# An antibody Fv against a DeoR-family transcriptional regulator

A histidine, with a ring able both to stack and to hydrogen-bond, marked this site on a DeoR-family transcriptional regulator from Gammaproteobacteria. It lay on a helix flanked by loops, facing an antibody Fv. All structures and binding outcomes described here were computed, and none was measured.

Target: MTRQCIQQVHFSKAFIGIDGWQPETGFTGRDMMRTDVVNAVLEKECEAIVLTDSSKFGAVHSYSIGPVERFNRVITDSKIRASDLMYLEHSKLTVHVVDI

Starting Fv: VH: DVQLQESGPSLVKPSQTLSLTCSVTGDSITRGIWSWIRKFPGNRLEYMGYVSYNGSTSYNPSLKSRISITRDTSKNQYYLDLNSVTTEDTATYYCANLGRGYWGQGTLVTVSA VL: DIVLTQSPATLSVTPGNSVSLSCRASQSVRFYLHWYQQKSHESPRLLIKYATTLESGIPSRFRGRGRGTRFRLSINSVETEDFGMYFCQQALEDSLTFGGGTKLEIK

The two are predicted to dock like this:
Amino acid sequence: MTRQCIQQVHFSKAFIGIDGWQPETGFTGRDMMRTDVVNAVLEKECEAIVLTDSSKFGAVHSYSIGPVERFNRVITDSKIRASDLMYLEHSKLTVHVVDI
Amino acid sequence: DVQLQESGPSLVKPSQTLSLTCSVTGDSITRGIWSWIRKFPGNRLEYMGYVSYNGSTSYNPSLKSRISITRDTSKNQYYLDLNSVTTEDTATYYCANLGRGYWGQGTLVTVSA
Amino acid sequence: DIVLTQSPATLSVTPGNSVSLSCRASQSVRFYLHWYQQKSHESPRLLIKYATTLESGIPSRFRGRGRGTRFRLSINSVETEDFGMYFCQQALEDSLTFGGGTKLEIK
């Protein structure tokens, strides 16, 4: 049901939650079913934007969300470490930091 | 196209403060991490420190007592101040954004009486 | 601070031969290690990011490998444009450091 419903909906932007990110593994999720829904959304012609708190950077979970090159931007909080910001930029992601 | 350009004096006397400016065009210094790096005679690179998107700084511990990196977001420039220089501070100084792969051309600063 | 030790300091090679450059970290940097090339009168250029990932536009004769504390940069069939300095750089957390460099020169 969920994958088929997503195929029939049009949108310009998708805000994607993640559970982990490392440069080697890319974005990851801890729940297979939720990750499958996210990957179905990524198949649509839309701008894909990661929206997450900074605690997720450095974590790795079982299910891939991707590929990394599908994404353009990351929105995260001001607790992000400078090294994680540099890693995201090395992956060609534009990072928007908001204060919390 | 993004460009970084170092400017400042090419000659500084011992015990003075070395002050350099990095002028950034084509991108905003309110995003990313903006660094200073130097290359000594003999081709050794040293990472000196950075100023970040929110104005926070991090410095090489060997320089921490002498270094200050600041910025002016209205001019889109960031700065290096290195106090109490000696002839051992003679180097080519680069400004850089390592995450995005931007480097200035470098400026040679000689510390000499 | 994490110290990166590069060896050899100088490596002489005839074009067409292959070489391997070493970088050793004083503590684990996992895979957060980058390789830069710097030719005379140029700024450094990123070759390899995250120990093994080739940067876009870099020839496939460059290969990075390693993890933890021991890393290598290999150049298969060295070309004349490859001569210059090579630096490793760790980016684990906010403590960034460069290795001392290896000079690659014509034999």

Numbering is sequential along each chain. Antibody residues are labelled VH or VL, and unlabelled residues belong to the target. Each mutant was made from, and compared with, the best design so far, called the incumbent.

## 1. VH Tyr53→Phe and VL Tyr50→Glu

VH Tyr53, in CDR-H2, hydrogen-bonded to the Ile80 backbone and lay against Leu85 and Val97. VL Tyr50, in CDR-L2, touched Pro23, Tyr87 and His90, hydrogen-bonding to His90 and the Tyr87 backbone. According to the structural model, the two mutations decreased binding. The mutant could not be placed reliably, and neither change could be blamed separately.

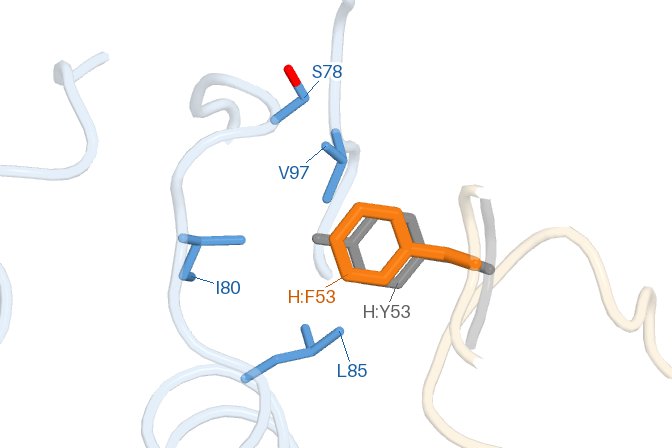
VH Tyr53→Phe near Ile80, Leu85 and Val97, with the old side chain gray, the new one orange and target residues blue. The close-ups each come from a single predicted structure, whose polar contacts are dashed; a bond that most other predictions lack is treated as absent in the text.

## 2. VH Gly32→Gln and VL Leu96→Asp

VH Gly32, in CDR-H1, grazed Leu85 and Glu89, while VL Leu96, in CDR-L3, rested on Met86. This mutant seemed, in the model, to bind far less strongly than the incumbent. No dependable arrangement emerged. Glutamine may have crowded the helix, or aspartate may have put a charge against the nonpolar methionine.

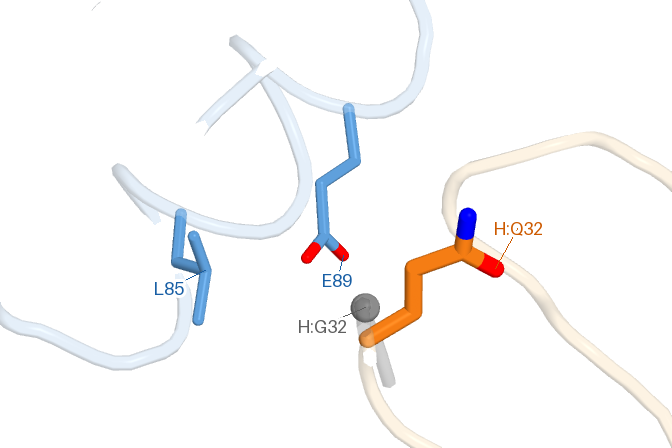
VH Gly32→Gln beside Leu85 and Glu89.

## 3. VL Tyr50→Glu

The tyrosine contacting Pro23, Tyr87 and His90 was now replaced alone. The predicted effect on binding was negative, and the Fv's position was again uncertain. Glutamate probably could not replace a broad ring lying against two other rings. This mutation was enough to account for the first mutant's decline.

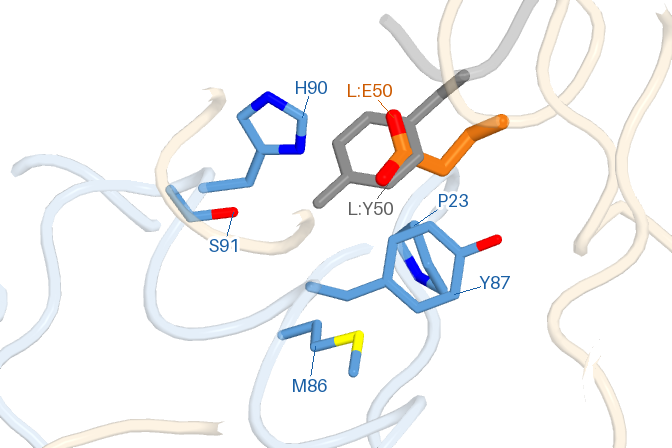
VL Tyr50→Glu among Pro23, Tyr87 and His90.

## 4. VL Phe31→His and VL Tyr32→Met

Both CDR-L1 residues touched Pro23, and VL Phe31 also met Glu24. Introducing the pair produced essentially no shift in predicted binding, and the incumbent stayed. VL His31 kept the old contacts and added hydrogen bonds to Glu24 and Tyr87, while VL Met32 leaned on Tyr87. The new bonds may merely have repaid the cost of shedding water.

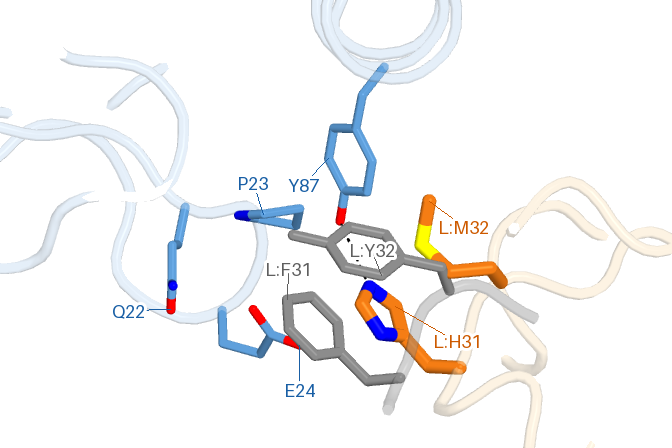
VL Phe31→His and VL Tyr32→Met near Pro23, Glu24 and Tyr87.

## 5. VH Arg31→Gly and VH Tyr53→Phe

VH Arg31, in CDR-H1, had no lasting target contact. VH Tyr53 bonded to the Ile80 backbone and touched Leu85 and Val97. Together the mutations improved predicted binding, and both were carried forward.

VH Gly31 made no steady contact either. VH Phe53 lacked the hydrogen bond but nestled against Ser78, Ile80, Leu85 and Val97, and VL Phe31 gained contact with Tyr87. A ring without a hydroxyl plausibly suited this largely nonpolar patch, although the credit could not be divided.

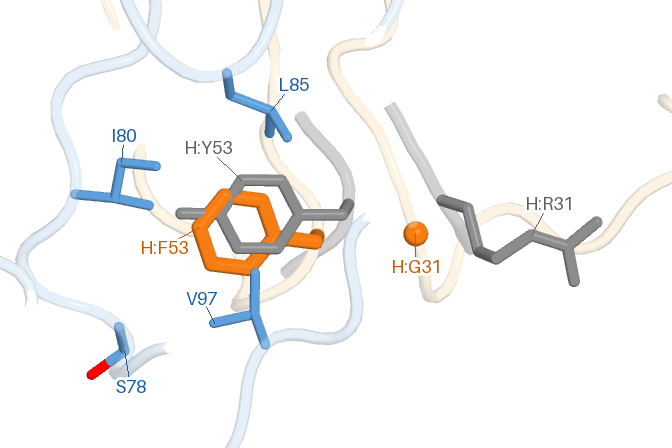
VH Tyr53→Phe and VH Arg31→Gly, shown with Ser78, Ile80, Leu85 and Val97.

## 6. VH Tyr50→Arg and VL Tyr50→His

VH Tyr50, in CDR-H2, covered Ala82. VL Tyr50 lay against Tyr87 and His90, hydrogen-bonding to the latter. Relative to the incumbent, the mutant was predicted to bind far worse. Its binding mode was unresolved. Arginine may have been a poor neighbour for alanine, or histidine too small to span the two target rings.

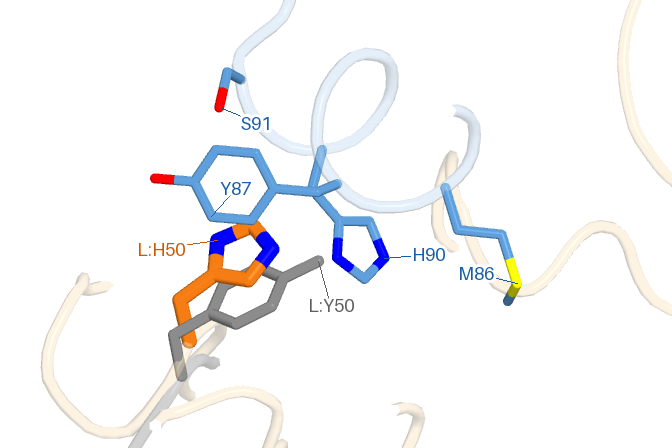
VL Tyr50→His beside Met86, Tyr87 and His90.

## 7. VL Tyr32→Lys and VL Tyr50→Asp

VL Tyr32 only brushed Pro23 and Tyr87, whereas VL Tyr50 engaged both Tyr87 and His90. According to the structural model, these mutations greatly decreased binding. No credible complex resulted. Exchanging two rings for charged groups probably left Tyr87 in less suitable surroundings.

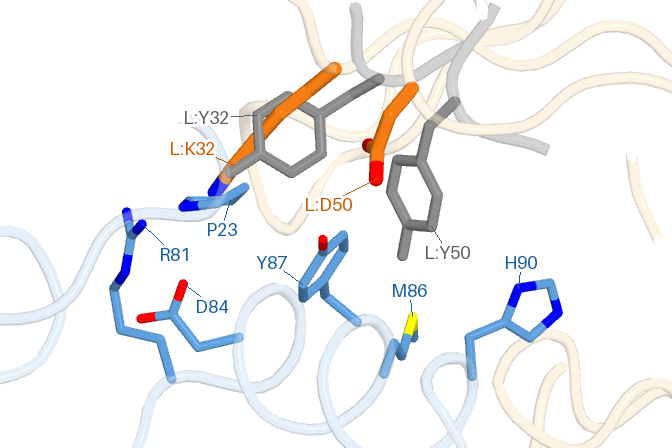
VL Tyr50→Asp and VL Tyr32→Lys near Pro23, Arg81, Tyr87 and His90.

## 8. VL Arg30→Trp and VL Tyr32→Lys

VL Arg30, in CDR-L1, formed a salt bridge with Glu24, and VL Tyr32 skimmed Pro23 and Tyr87. The modelled mutant appeared to bind far less strongly than the incumbent. It could not be positioned with confidence. Tryptophan could not preserve the salt bridge, but the lysine, shared with the previous mutant, was also suspect.

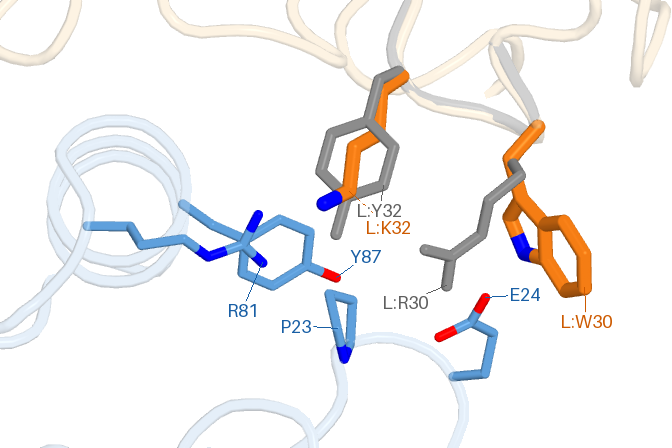
VL Tyr32→Lys and VL Arg30→Trp, laid onto the earlier design's pose, near Pro23, Glu24, Arg81 and Tyr87.

## 9. VH Phe53→Ala and VL Glu55→Asp

VH Phe53 covered Ser78, Ile80, Leu85 and Val97, while VL Glu55, in CDR-L2, just reached Lys92. The computed effect on binding was roughly neutral, and neither mutation was kept. VH Ala53 touched only Val97, VL Asp55 had no steady partner, and VH Asn54 came against Ser78. That contact may have compensated in part, but the large ring appeared dispensable.

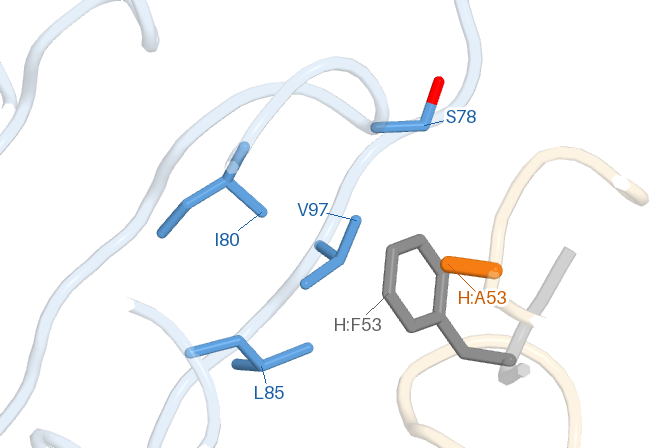
VH Phe53→Ala facing Ser78, Ile80, Leu85 and Val97.

## 10. VL Tyr50→Asp

The tyrosine adjoining Tyr87 and His90 was changed to aspartate alone. Introducing it brought a decline in predicted binding. VL Asp50 touched Tyr87 but lost His90. VL His34 and VL Ala91 gained contact with Tyr87, while VL Phe31 lost it. As with glutamate, an acid apparently could not stand in for the ring. The decline was milder than in mutant 7, suggesting that VL Tyr32→Lys had added harm there.

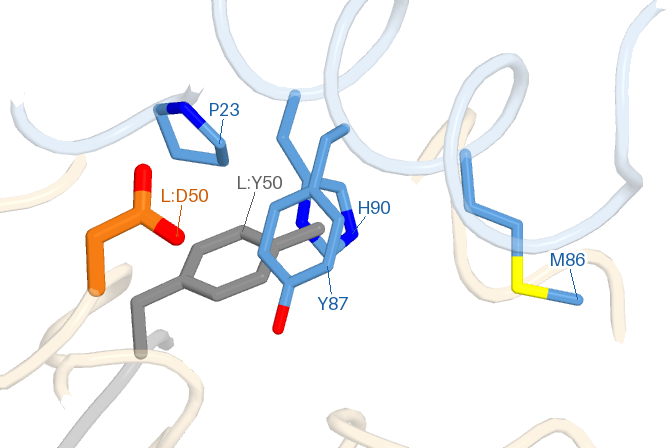
VL Tyr50→Asp among Pro23, Tyr87 and His90.

## 11. VH Gly101→Glu

VH Gly101, in CDR-H3, had no steady contact with the target. The mutation improved modelled binding, and this mutant became the incumbent. VH Glu101 lay against His90, probably supplying contact surface that glycine could not. An acid thus suited His90 when added from CDR-H3, with VL Tyr50 left in place.

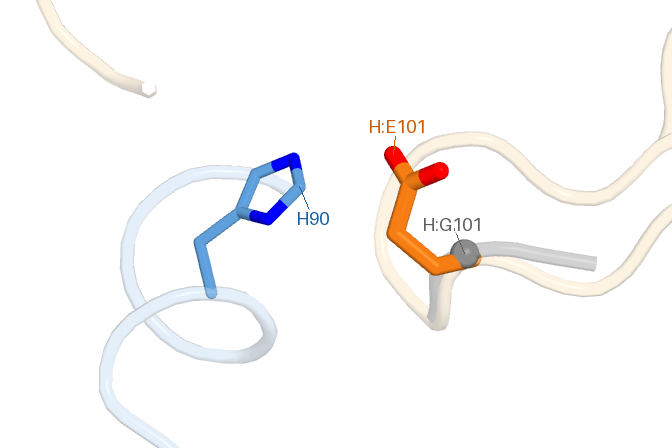
VH Gly101→Glu beside His90.

## 12. VH Arg100→Gly

VH Arg100, in CDR-H3, ran alongside Glu89 and formed a salt bridge with it. Relative to the incumbent, the glycine mutant was expected to bind far worse. The model found no trustworthy placement. Losing both the charge pair and the side-chain contact was the likely cause, perhaps compounded by a more flexible loop.

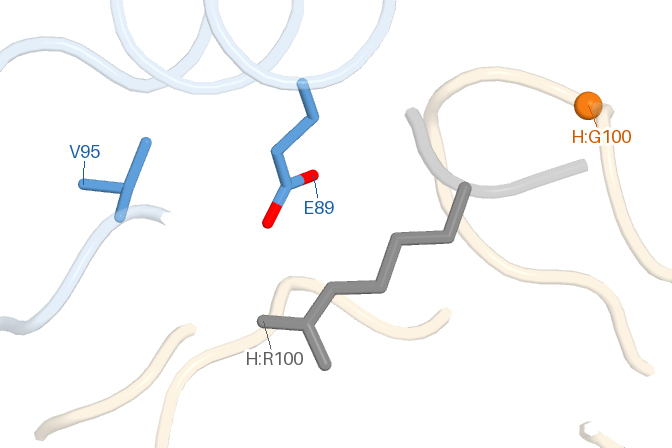
VH Arg100→Gly, laid onto the earlier design's pose, near Glu89 and Val95.

## 13. VH Ser52→Asp and VL Glu55→Asn

VH Ser52, in CDR-H2, had no persistent target contact, and VL Glu55 now formed a salt bridge with Lys92. According to the structural model, the pair increased binding, and both mutations were retained.

Neither new residue held a steady contact. Instead, VH Glu101 gained a salt bridge with Lys92 and a hydrogen bond to His90. Removing a competing acid may have freed the lysine for a better-placed partner, though neither mutation was tested alone.

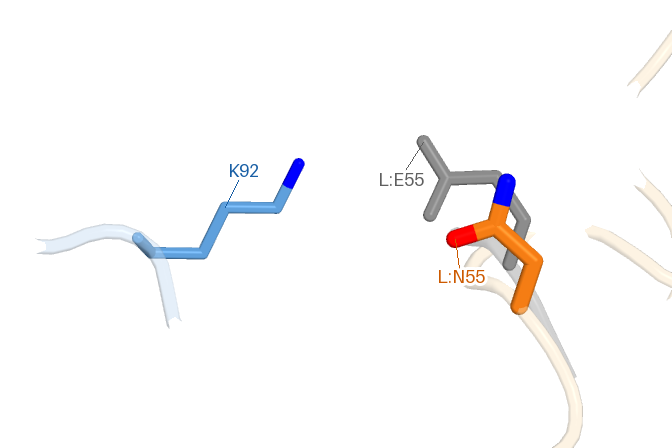
VL Glu55→Asn near Lys92.

## 14. VH Arg100→Tyr and VL His34→Tyr

VH Arg100 still paired with Glu89, while VL His34, in CDR-L1, lightly touched His90. The computed mutant seemed to bind far less strongly than the incumbent. Its orientation on the target was unsettled. Losing the arginine again could have sufficed, although a larger ring near His90 may have contributed.

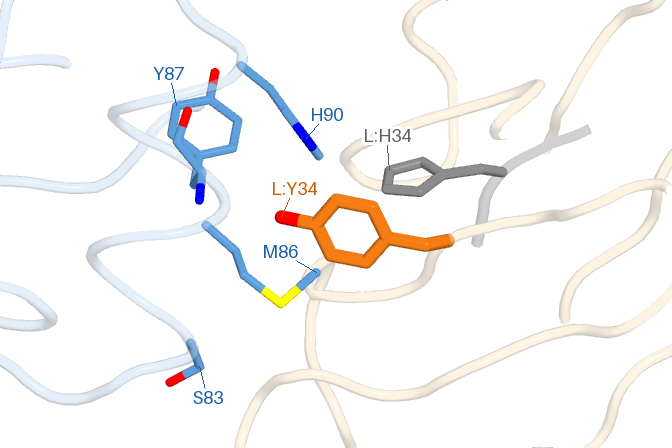
VL His34→Tyr near Met86, Tyr87 and His90.

## 15. VL Tyr32→Trp and VL His34→Phe

VL Tyr32 made glancing contact with Pro23 and Ser83, as VL His34 did with His90. The predicted effect on binding was negative. VL Trp32 pressed against Pro23, Ser83 and Tyr87, and VL Phe34 against His90. However, VH Glu101 lost its hydrogen bond and close contact with His90, and VH Phe53 left Ser78. The bulkier rings may have displaced more valuable interactions than they added.

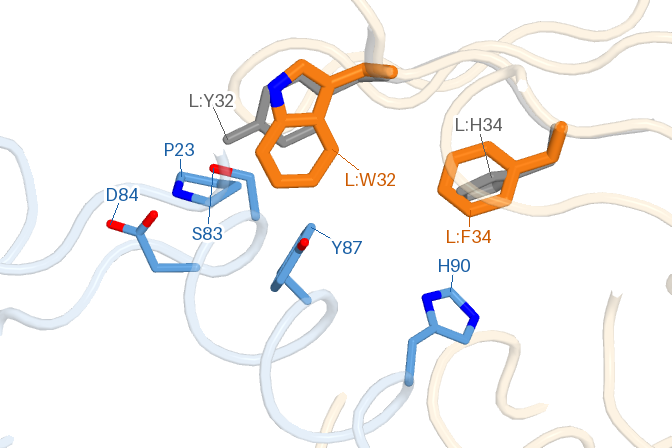
VL Tyr32→Trp and VL His34→Phe near Pro23, Ser83, Tyr87 and His90.

## The final design and what the target wanted

Mutant 13 was the best overall, with a confidently modelled interface and far better predicted binding than the starting Fv. It carried VH Arg31→Gly, VH Ser52→Asp, VH Tyr53→Phe, VH Gly101→Glu and VL Glu55→Asn.

Final Fv: VH: DVQLQESGPSLVKPSQTLSLTCSVTGDSITGGIWSWIRKFPGNRLEYMGYVDFNGSTSYNPSLKSRISITRDTSKNQYYLDLNSVTTEDTATYYCANLGREYWGQGTLVTVSA VL: DIVLTQSPATLSVTPGNSVSLSCRASQSVRFYLHWYQQKSHESPRLLIKYATTLNSGIPSRFRGRGRGTRFRLSINSVETEDFGMYFCQQALEDSLTFGGGTKLEIK

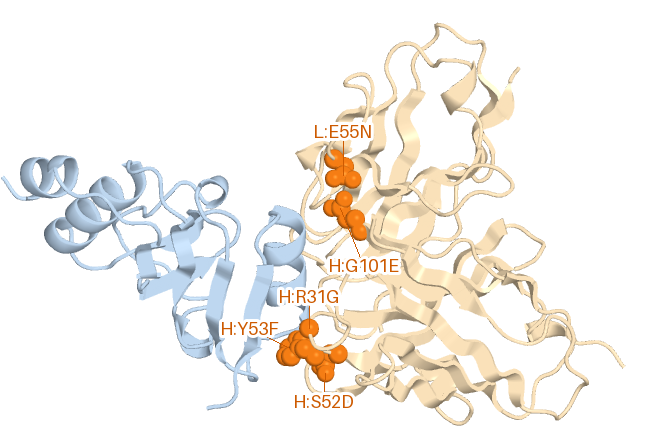
The final complex, with the target pale blue, the Fv pale orange and side chains differing from the start as orange spheres.

The predictions favored a close grip on the helix around His90. Single mutations supported three choices: tyrosine at VL position 50 against Tyr87 and His90, arginine at VH position 100 opposite Glu89, and glutamate at VH position 101 beside His90, where it eventually also paired with Lys92. The VH Leu98 backbone and framework VL Lys49 added hydrogen bonds to His90.

Around this core, VH Ile33 covered Ala82 and Met86, and VH Phe53 met the Ile80, Leu85 and Val97 patch, although alanine was tolerated there in a double mutant. VL Phe31 lay against Pro23, Glu24 and Tyr87, and framework VL Arg67 paired with Glu24.

The predictions disfavored acids at VL position 50, loss of VH Arg100, lysine at VL position 32 and, more tentatively, added bulk at VL positions 32 and 34. New contacts were not enough in themselves, and the favored designs added them while preserving the hold on Glu89 and His90.